The target is a DUF4157 domain-containing protein from the Terrabacteria group.

Target sequence: MQLRHVEKIAEDAGIGLKGIKIEIVRDAELIGKDLYGWADPKGNRILLYPDAFSSKENLVKTLGHERIHIYQTKTFGKPLAYEMLIEFEKGAYGSEDAWWEYFKRKGR

Starting nanobody, numbered sequentially along the chain: QLQLVESGGGLVQAGGSMRLSCAASGTGLINSMGWHRQAPGKQRELVAKIDYDRTKYDDSVKGRFTISRDNTKNTVYLQMNSLKVEDTAVYYCAARDISSPYAYYWGQGTQVTVSS

Predicted structure:
Amino acid sequence: MQLRHVEKIAEDAGIGLKGIKIEIVRDAELIGKDLYGWADPKGNRILLYPDAFSSKENLVKTLGHERIHIYQTKTFGKPLAYEMLIEFEKGAYGSEDAWWEYFKRKGR
Amino acid sequence: QLQLVESGGGLVQAGGSMRLSCAASGTGLINSMGWHRQAPGKQRELVAKIDYDRTKYDDSVKGRFTISRDNTKNTVYLQMNSLKVEDTAVYYCAARDISSPYAYYWGQGTQVTVSS
């Protein structure tokens, strides 16, 4: 998938990417490893792994999830302890259904 | 850098139970731990994963396998009940450290053999 298509999908899901670099990791050894995305703790970069592209739902949820981590890191700093990591993951996972529902409504 | 050490594999009769353990040591913030398996001639596939309090299971093991995690020791467990011959595989522990984009680690694997 081309980067321009990823950016269009994010737009349709309401996921703002201003000032954020998207990098697509094209490593075939990662296929089937249930690895989806990563947000740079510096708050300016999202990596997408092969399994994020297994469906539009997975791609939208991954983009939204990692975008929430960008917000969390810029607002609260990077998690230095497991308890803060848990709270960040709760927030990011808690957002996923909303991103996907918005994307689906936009695509109708 | 993380190191993963699995234990608990071996030979078991169909219908039996087995518990796998995997301990992570080293530096990092582990957000995800899980188990994958690889049968002869097949690709390695996800069996179960745990992200803080969220669990995910392959459909073939739902209701039979339970993943759990001791977060104070970074140890993950796989309780395998009602074992079937088709569960025979090498089982690999996996862990994700969120401090780096490529910090995804595997154990060396432990053989589980289910005999009829």

All structures and binding effects here are computed rather than measured, and they may be mistaken.

What happens when the binder takes L29K, Y52F and Y104N together? Its L29 rests on target P79, L80 and A81, Y52 lies along a target helix, and Y104 hydrogen-bonds to the backbone of target K33. The candidate comes out far behind in the prediction, with no reliable pose. Putting a charge against a nonpolar patch may hurt, though any of the swaps could be responsible.

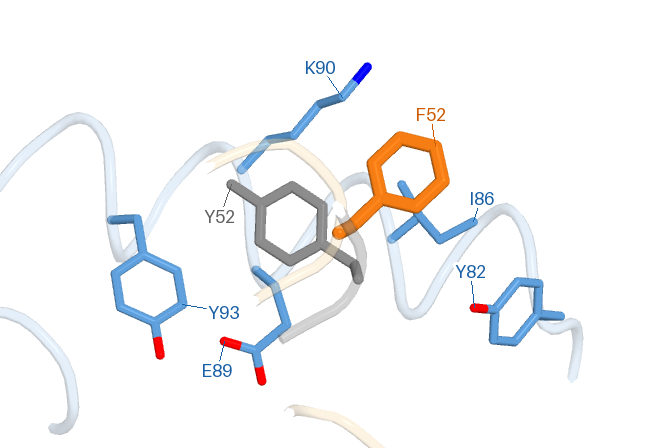
Y52F beside target I86, E89, K90 and Y93, with the old side chain gray, the new one orange and target residues blue. Only one of the repeated predictions is pictured each time, with dashes for its possible hydrogen bonds; some don't hold up in repeat predictions, and the text doesn't count them.

How do P101S and Y102E fare in the binder's CDR3 loop? P101 sits against target W38 and L47, while Y102 only grazes target V25, L47 and Y49. The pair is expected to enhance affinity greatly, and this becomes the working design. S101 keeps the W38 contact and a backbone hydrogen bond to Y49, and E102 remains peripheral. Removing a rigid proline may let the loop settle better, but the swaps' effects cannot be separated.

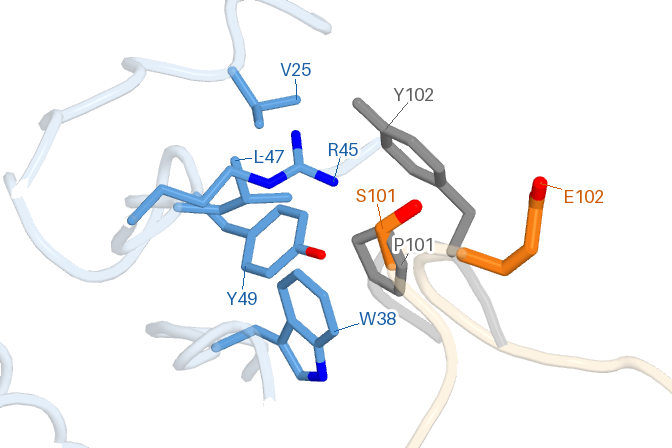
P101S and Y102E near target V25, W38, L47 and Y49.

What about R54I, S101F and A103I? These binder positions touch target Y93, W38 and L30, respectively. The candidate scores far below the working design. No dependable pose emerges, so crowding by the larger CDR3 side chains is only a guess.

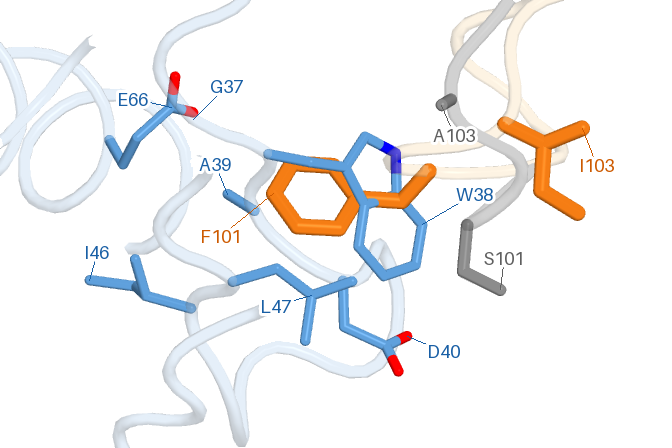
S101F and A103I laid onto the earlier pose, near target W38 and L47.

What do N31Y and S101P do? In CDR1, N31 touches target L85 and hydrogen-bonds to target E89, while S101 meets target W38. The pair is expected to reduce affinity. The pose shifts, both new residues contact W38, and the binder's framework loses contacts with target K33 and D34. Tyrosine's bulk or proline's stiffness could be behind the move.

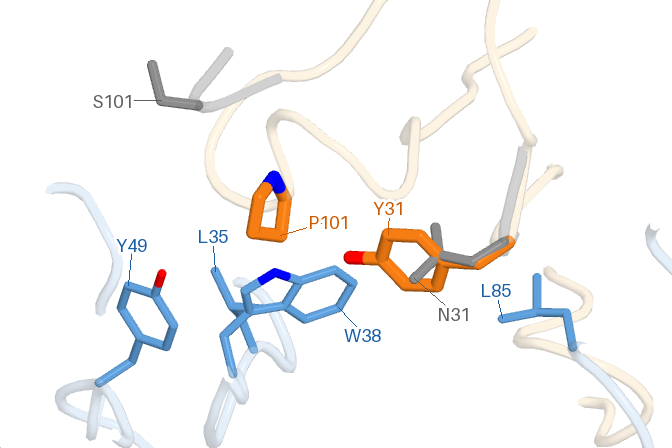
S101P and N31Y near target W38 and L85, with the old binder laid onto the new pose.

How does CDR3 respond to R96H, S99D and E102R? R96 lies against target L35, S99 skims target W38 and P41, and E102 hardly reaches target Y49. This candidate comes out ahead in the prediction, and all three swaps carry forward. H96 touches both L35 and W38, D99 forms a salt bridge with target K78, and R102 stays marginal. The added ring contact and charge pair plausibly explain the gain.

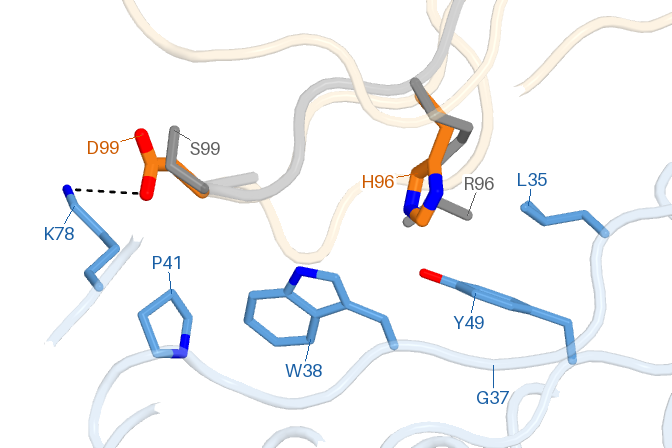
R96H and S99D with target L35, W38 and K78.

What does L29F do alone? The binder's leucine now nestles among target P79, L80, A81, Y82 and L85. Phenylalanine scores below it, keeping the first three contacts but losing Y82 and L85. A flat ring probably fits this patch less well than leucine's forked tip, although both are hydrophobic.

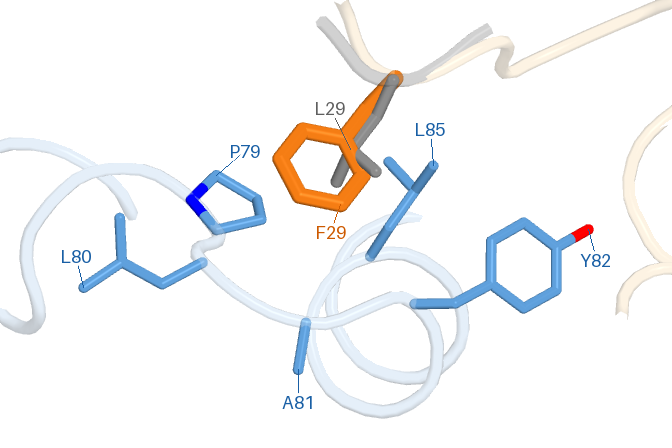
L29F among target P79, L80, A81, Y82 and L85.

Where do L29D, Y52S and R102K lead? L29 occupies that same patch, Y52 covers target I86, E89, K90 and Y93, and R102 brushes target Y49. The prediction puts the candidate far behind, without a trustworthy pose. Burying a carboxylate and removing a broad aromatic surface are both plausible costs.

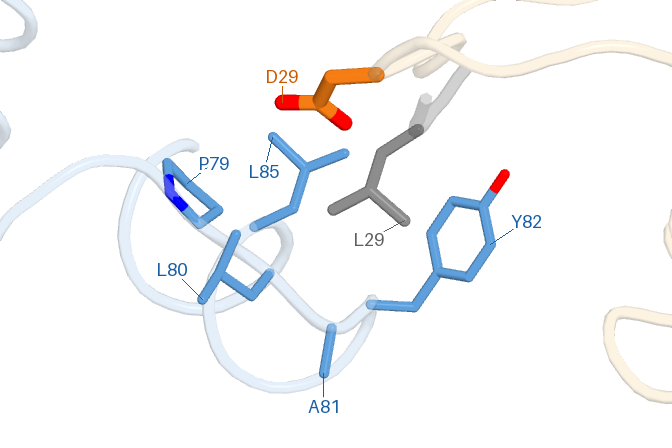
L29D laid onto the earlier pose, near target P79, Y82 and L85.

What if L29I is paired with R54W? The binder's L29 contacts the target from P79 to Y82 and at L85, and its R54 leans on target Y93. These swaps are expected to reduce affinity sharply, and the binder's placement is uncertain. Isoleucine branches closer to the backbone and may fit poorly, or tryptophan may be too bulky.

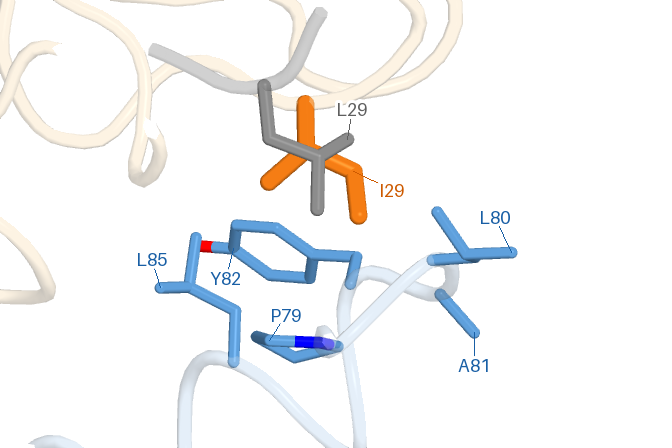
L29I beside target P79, L80, A81, Y82 and L85.

How do D97N, S101E and Y104P play out? D97 grazes target W38, S101 rests on it, and Y104 touches target K33 and L35 while hydrogen-bonding to the K33 backbone. The candidate scores below the working design. E101 gains a salt bridge to target R45 and contact with target L47, but P104 retains only L35. Losing the tyrosine's hold may outweigh the new charge pair.

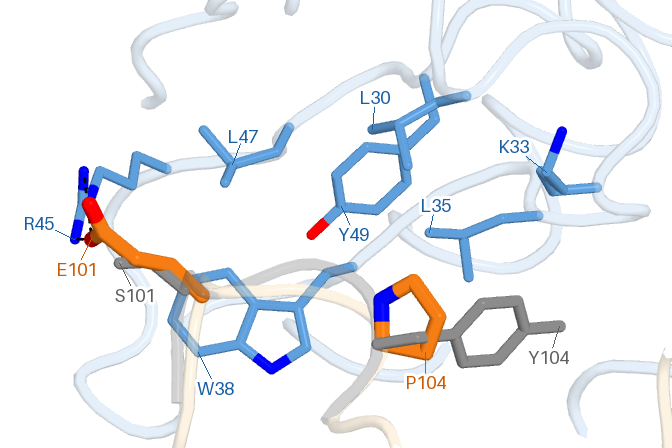
S101E and Y104P with target K33, L35, W38, R45 and L47.

What happens if H96R restores the original arginine? The binder's histidine sits against target L35 and W38. Arginine comes out behind in the prediction. It keeps L35 and hydrogen-bonds to the backbone of target G37, but gives up W38. This single swap shows that histidine is favored here, probably because its ring contact is worth more than that bond.

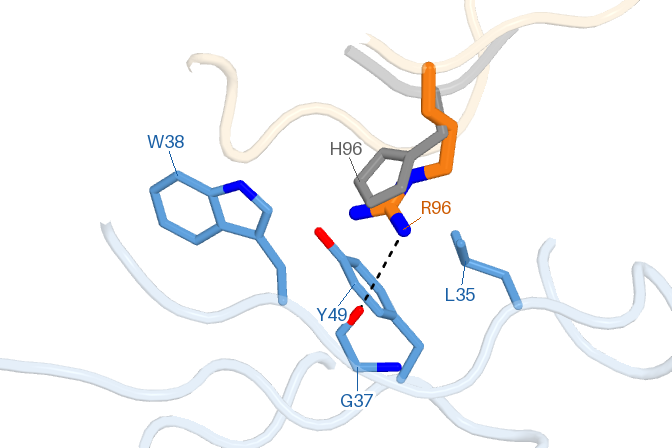
H96R near target L35, G37 and W38.

What comes of N31Y, D99E and R102F? N31 now only skims target L85 and E89, D99 pairs with target K78, and R102 is at the fringe of target Y49. Together they score far below the working design, leaving no credible pose to explain why. Tyrosine at binder position 31 is again a suspect, though it has not been tested alone.

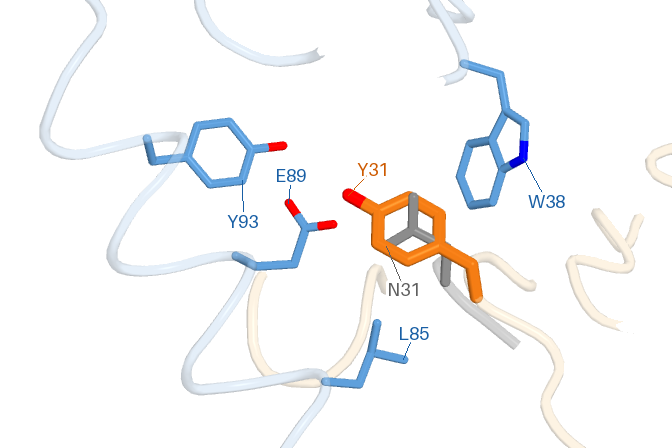
N31Y near target W38, L85, E89 and Y93.

Does R54L change anything? This CDR2 arginine lies against target Y93. The swap is expected to reduce affinity. Leucine still touches Y93, while binder K49 loses some contact with target D34. The contacts offer little explanation, but arginine's flat, charged tip may suit an aromatic neighbor better.

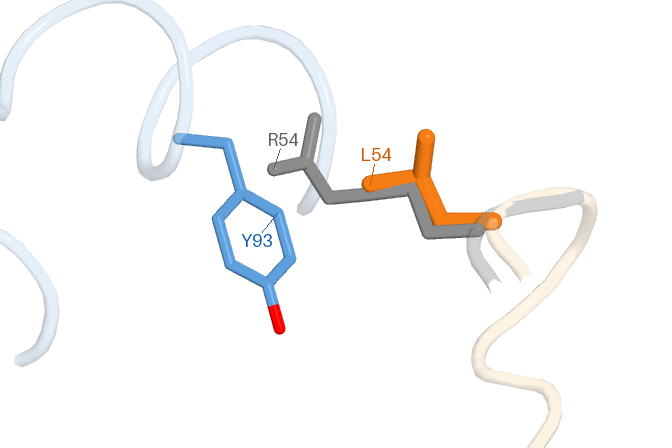
R54L beside target Y93.

How does the binder take K49D, D99E and S100P? Its K49 and D99 form salt bridges with target D34 and K78, respectively, and the S100 backbone hydrogen-bonds to target W38. The candidate falls far behind in the prediction and cannot be placed reliably. Aspartate at 49 would probably repel D34, and proline could distort CDR3.

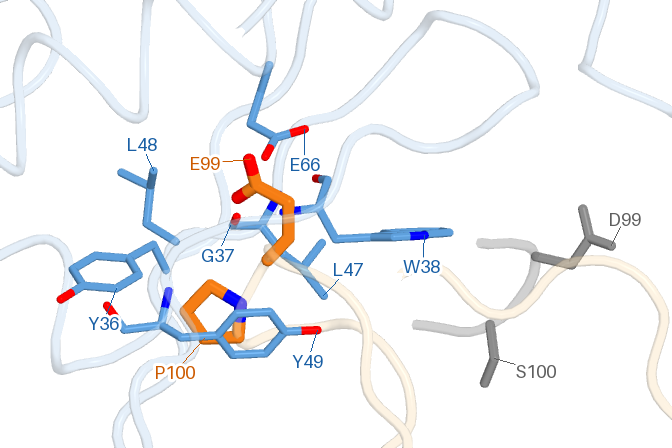
D99E and S100P laid onto the earlier pose, near target G37, W38 and Y49.

What is the effect of N31L? The binder's asparagine makes only glancing contact with target L85 and E89. Leucine scores above it and joins the working design. L31 settles against L85, although a few contacts loosen elsewhere. A medium-sized hydrophobic side chain likely suits this spot better than an amide with no steady partner.

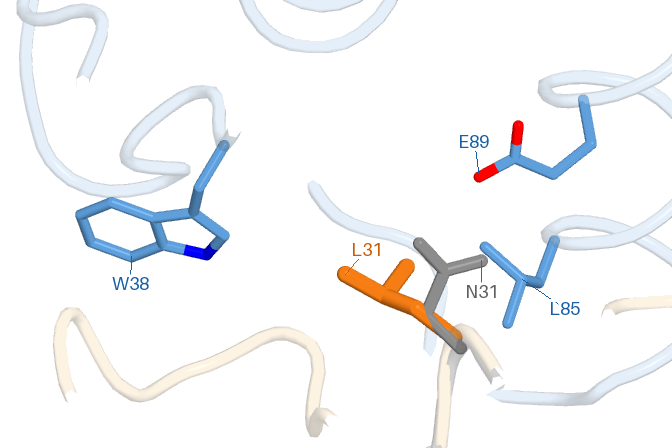
N31L with target W38, L85 and E89.

What about L29V with A103L? L29 spans the patch around target P79 and L85, and A103 tucks against target L30 and Y49. The pair is expected to reduce affinity greatly, and no convincing pose results. Valine may be too short for its site, or leucine too large for alanine's.

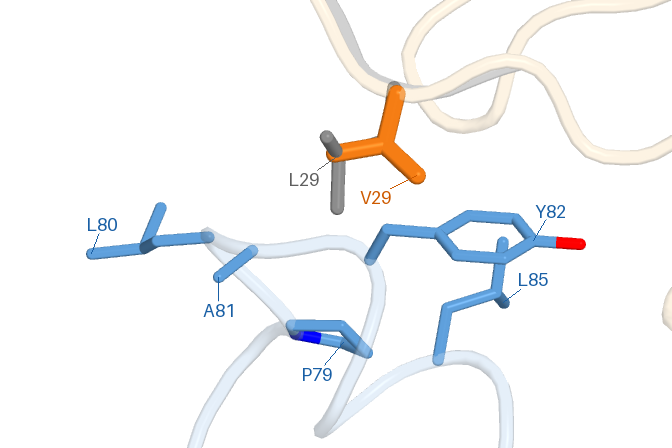
L29V among target P79, L80, A81, Y82 and L85.

How does K49H compare? The binder's lysine holds target D34 through a salt bridge and a hydrogen bond to its backbone. Histidine comes out behind in the prediction. It still touches and hydrogen-bonds to D34, but the salt bridge is gone. Since histidine is mostly neutral, the positive charge appears to matter.

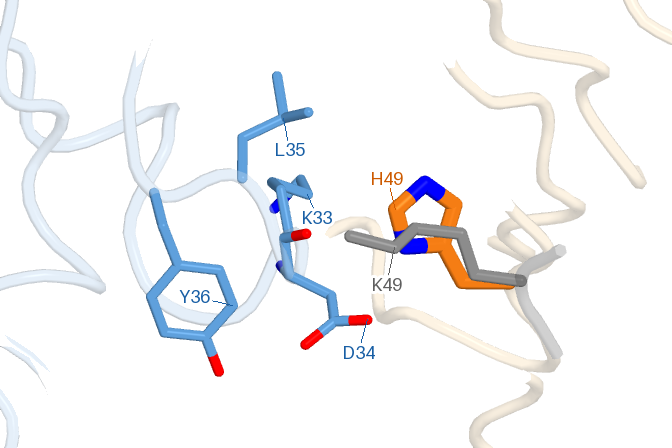
K49H near target K33, D34 and L35.

What do D51W and A103I bring? D51 touches and hydrogen-bonds to target Y93 while sitting near the like charge of target E89, and A103 meets target L30 and Y49. This candidate scores far below the working design. W51 keeps the Y93 interactions, but I103 finds no stable contact, and binder N71 and N74 let go of target Y82. Added bulk at either site may cost more than relieving the repulsion gains.

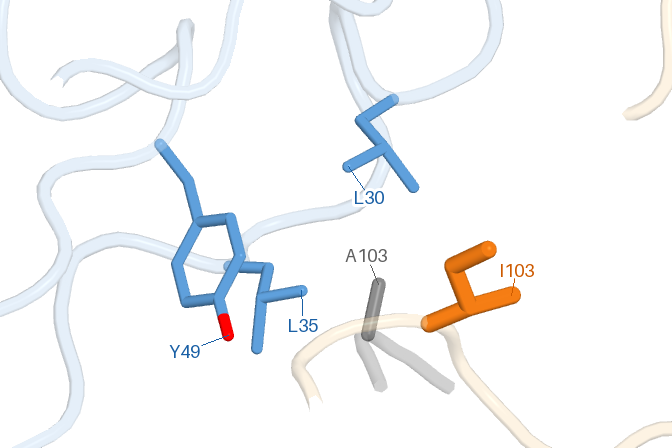
A103I near target L30, L35 and Y49.

The best design overall carries N31L, R96H, S99D, P101S and Y102R. It comes out far ahead of the start in the prediction, with a confidently modelled interface.

Final sequence: QLQLVESGGGLVQAGGSMRLSCAASGTGLILSMGWHRQAPGKQRELVAKIDYDRTKYDDSVKGRFTISRDNTKNTVYLQMNSLKVEDTAVYYCAAHDIDSSRAYYWGQGTQVTVSS

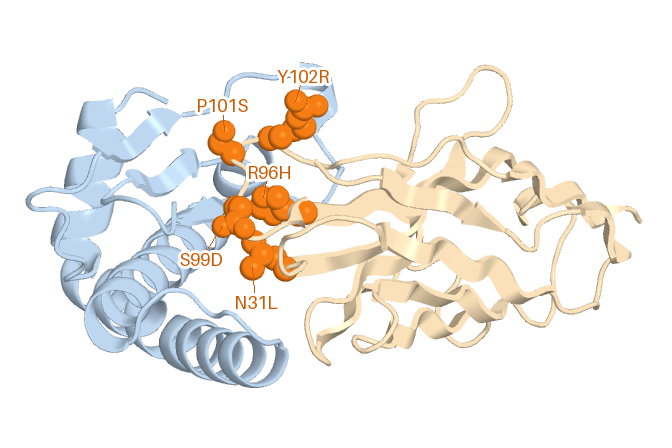
The final complex, with the target pale blue, the binder pale orange and side chains that differ from the start as orange spheres.

Against this target, the predictions favor leucines at binder positions 29 and 31, covering the patch around target P79 and L85. They favor matched charges too, with binder K49 facing target D34 and, less certainly, binder D99 facing target K78. Around target L35 and W38 they prefer histidine at binder position 96, and the best design keeps S101 and A103 small. It also retains Y52 and R54 against the helix bearing target Y93, and Y104 on the loop around target K33. Binder position 102 makes little contact.

The predictions argue against an aromatic ring at binder position 29, losing the positive charge at 49, and leucine at 54. Other replacements at 29, tyrosine at 31, larger side chains at 103 and prolines in CDR3 also look risky, though that evidence comes only from combined swaps.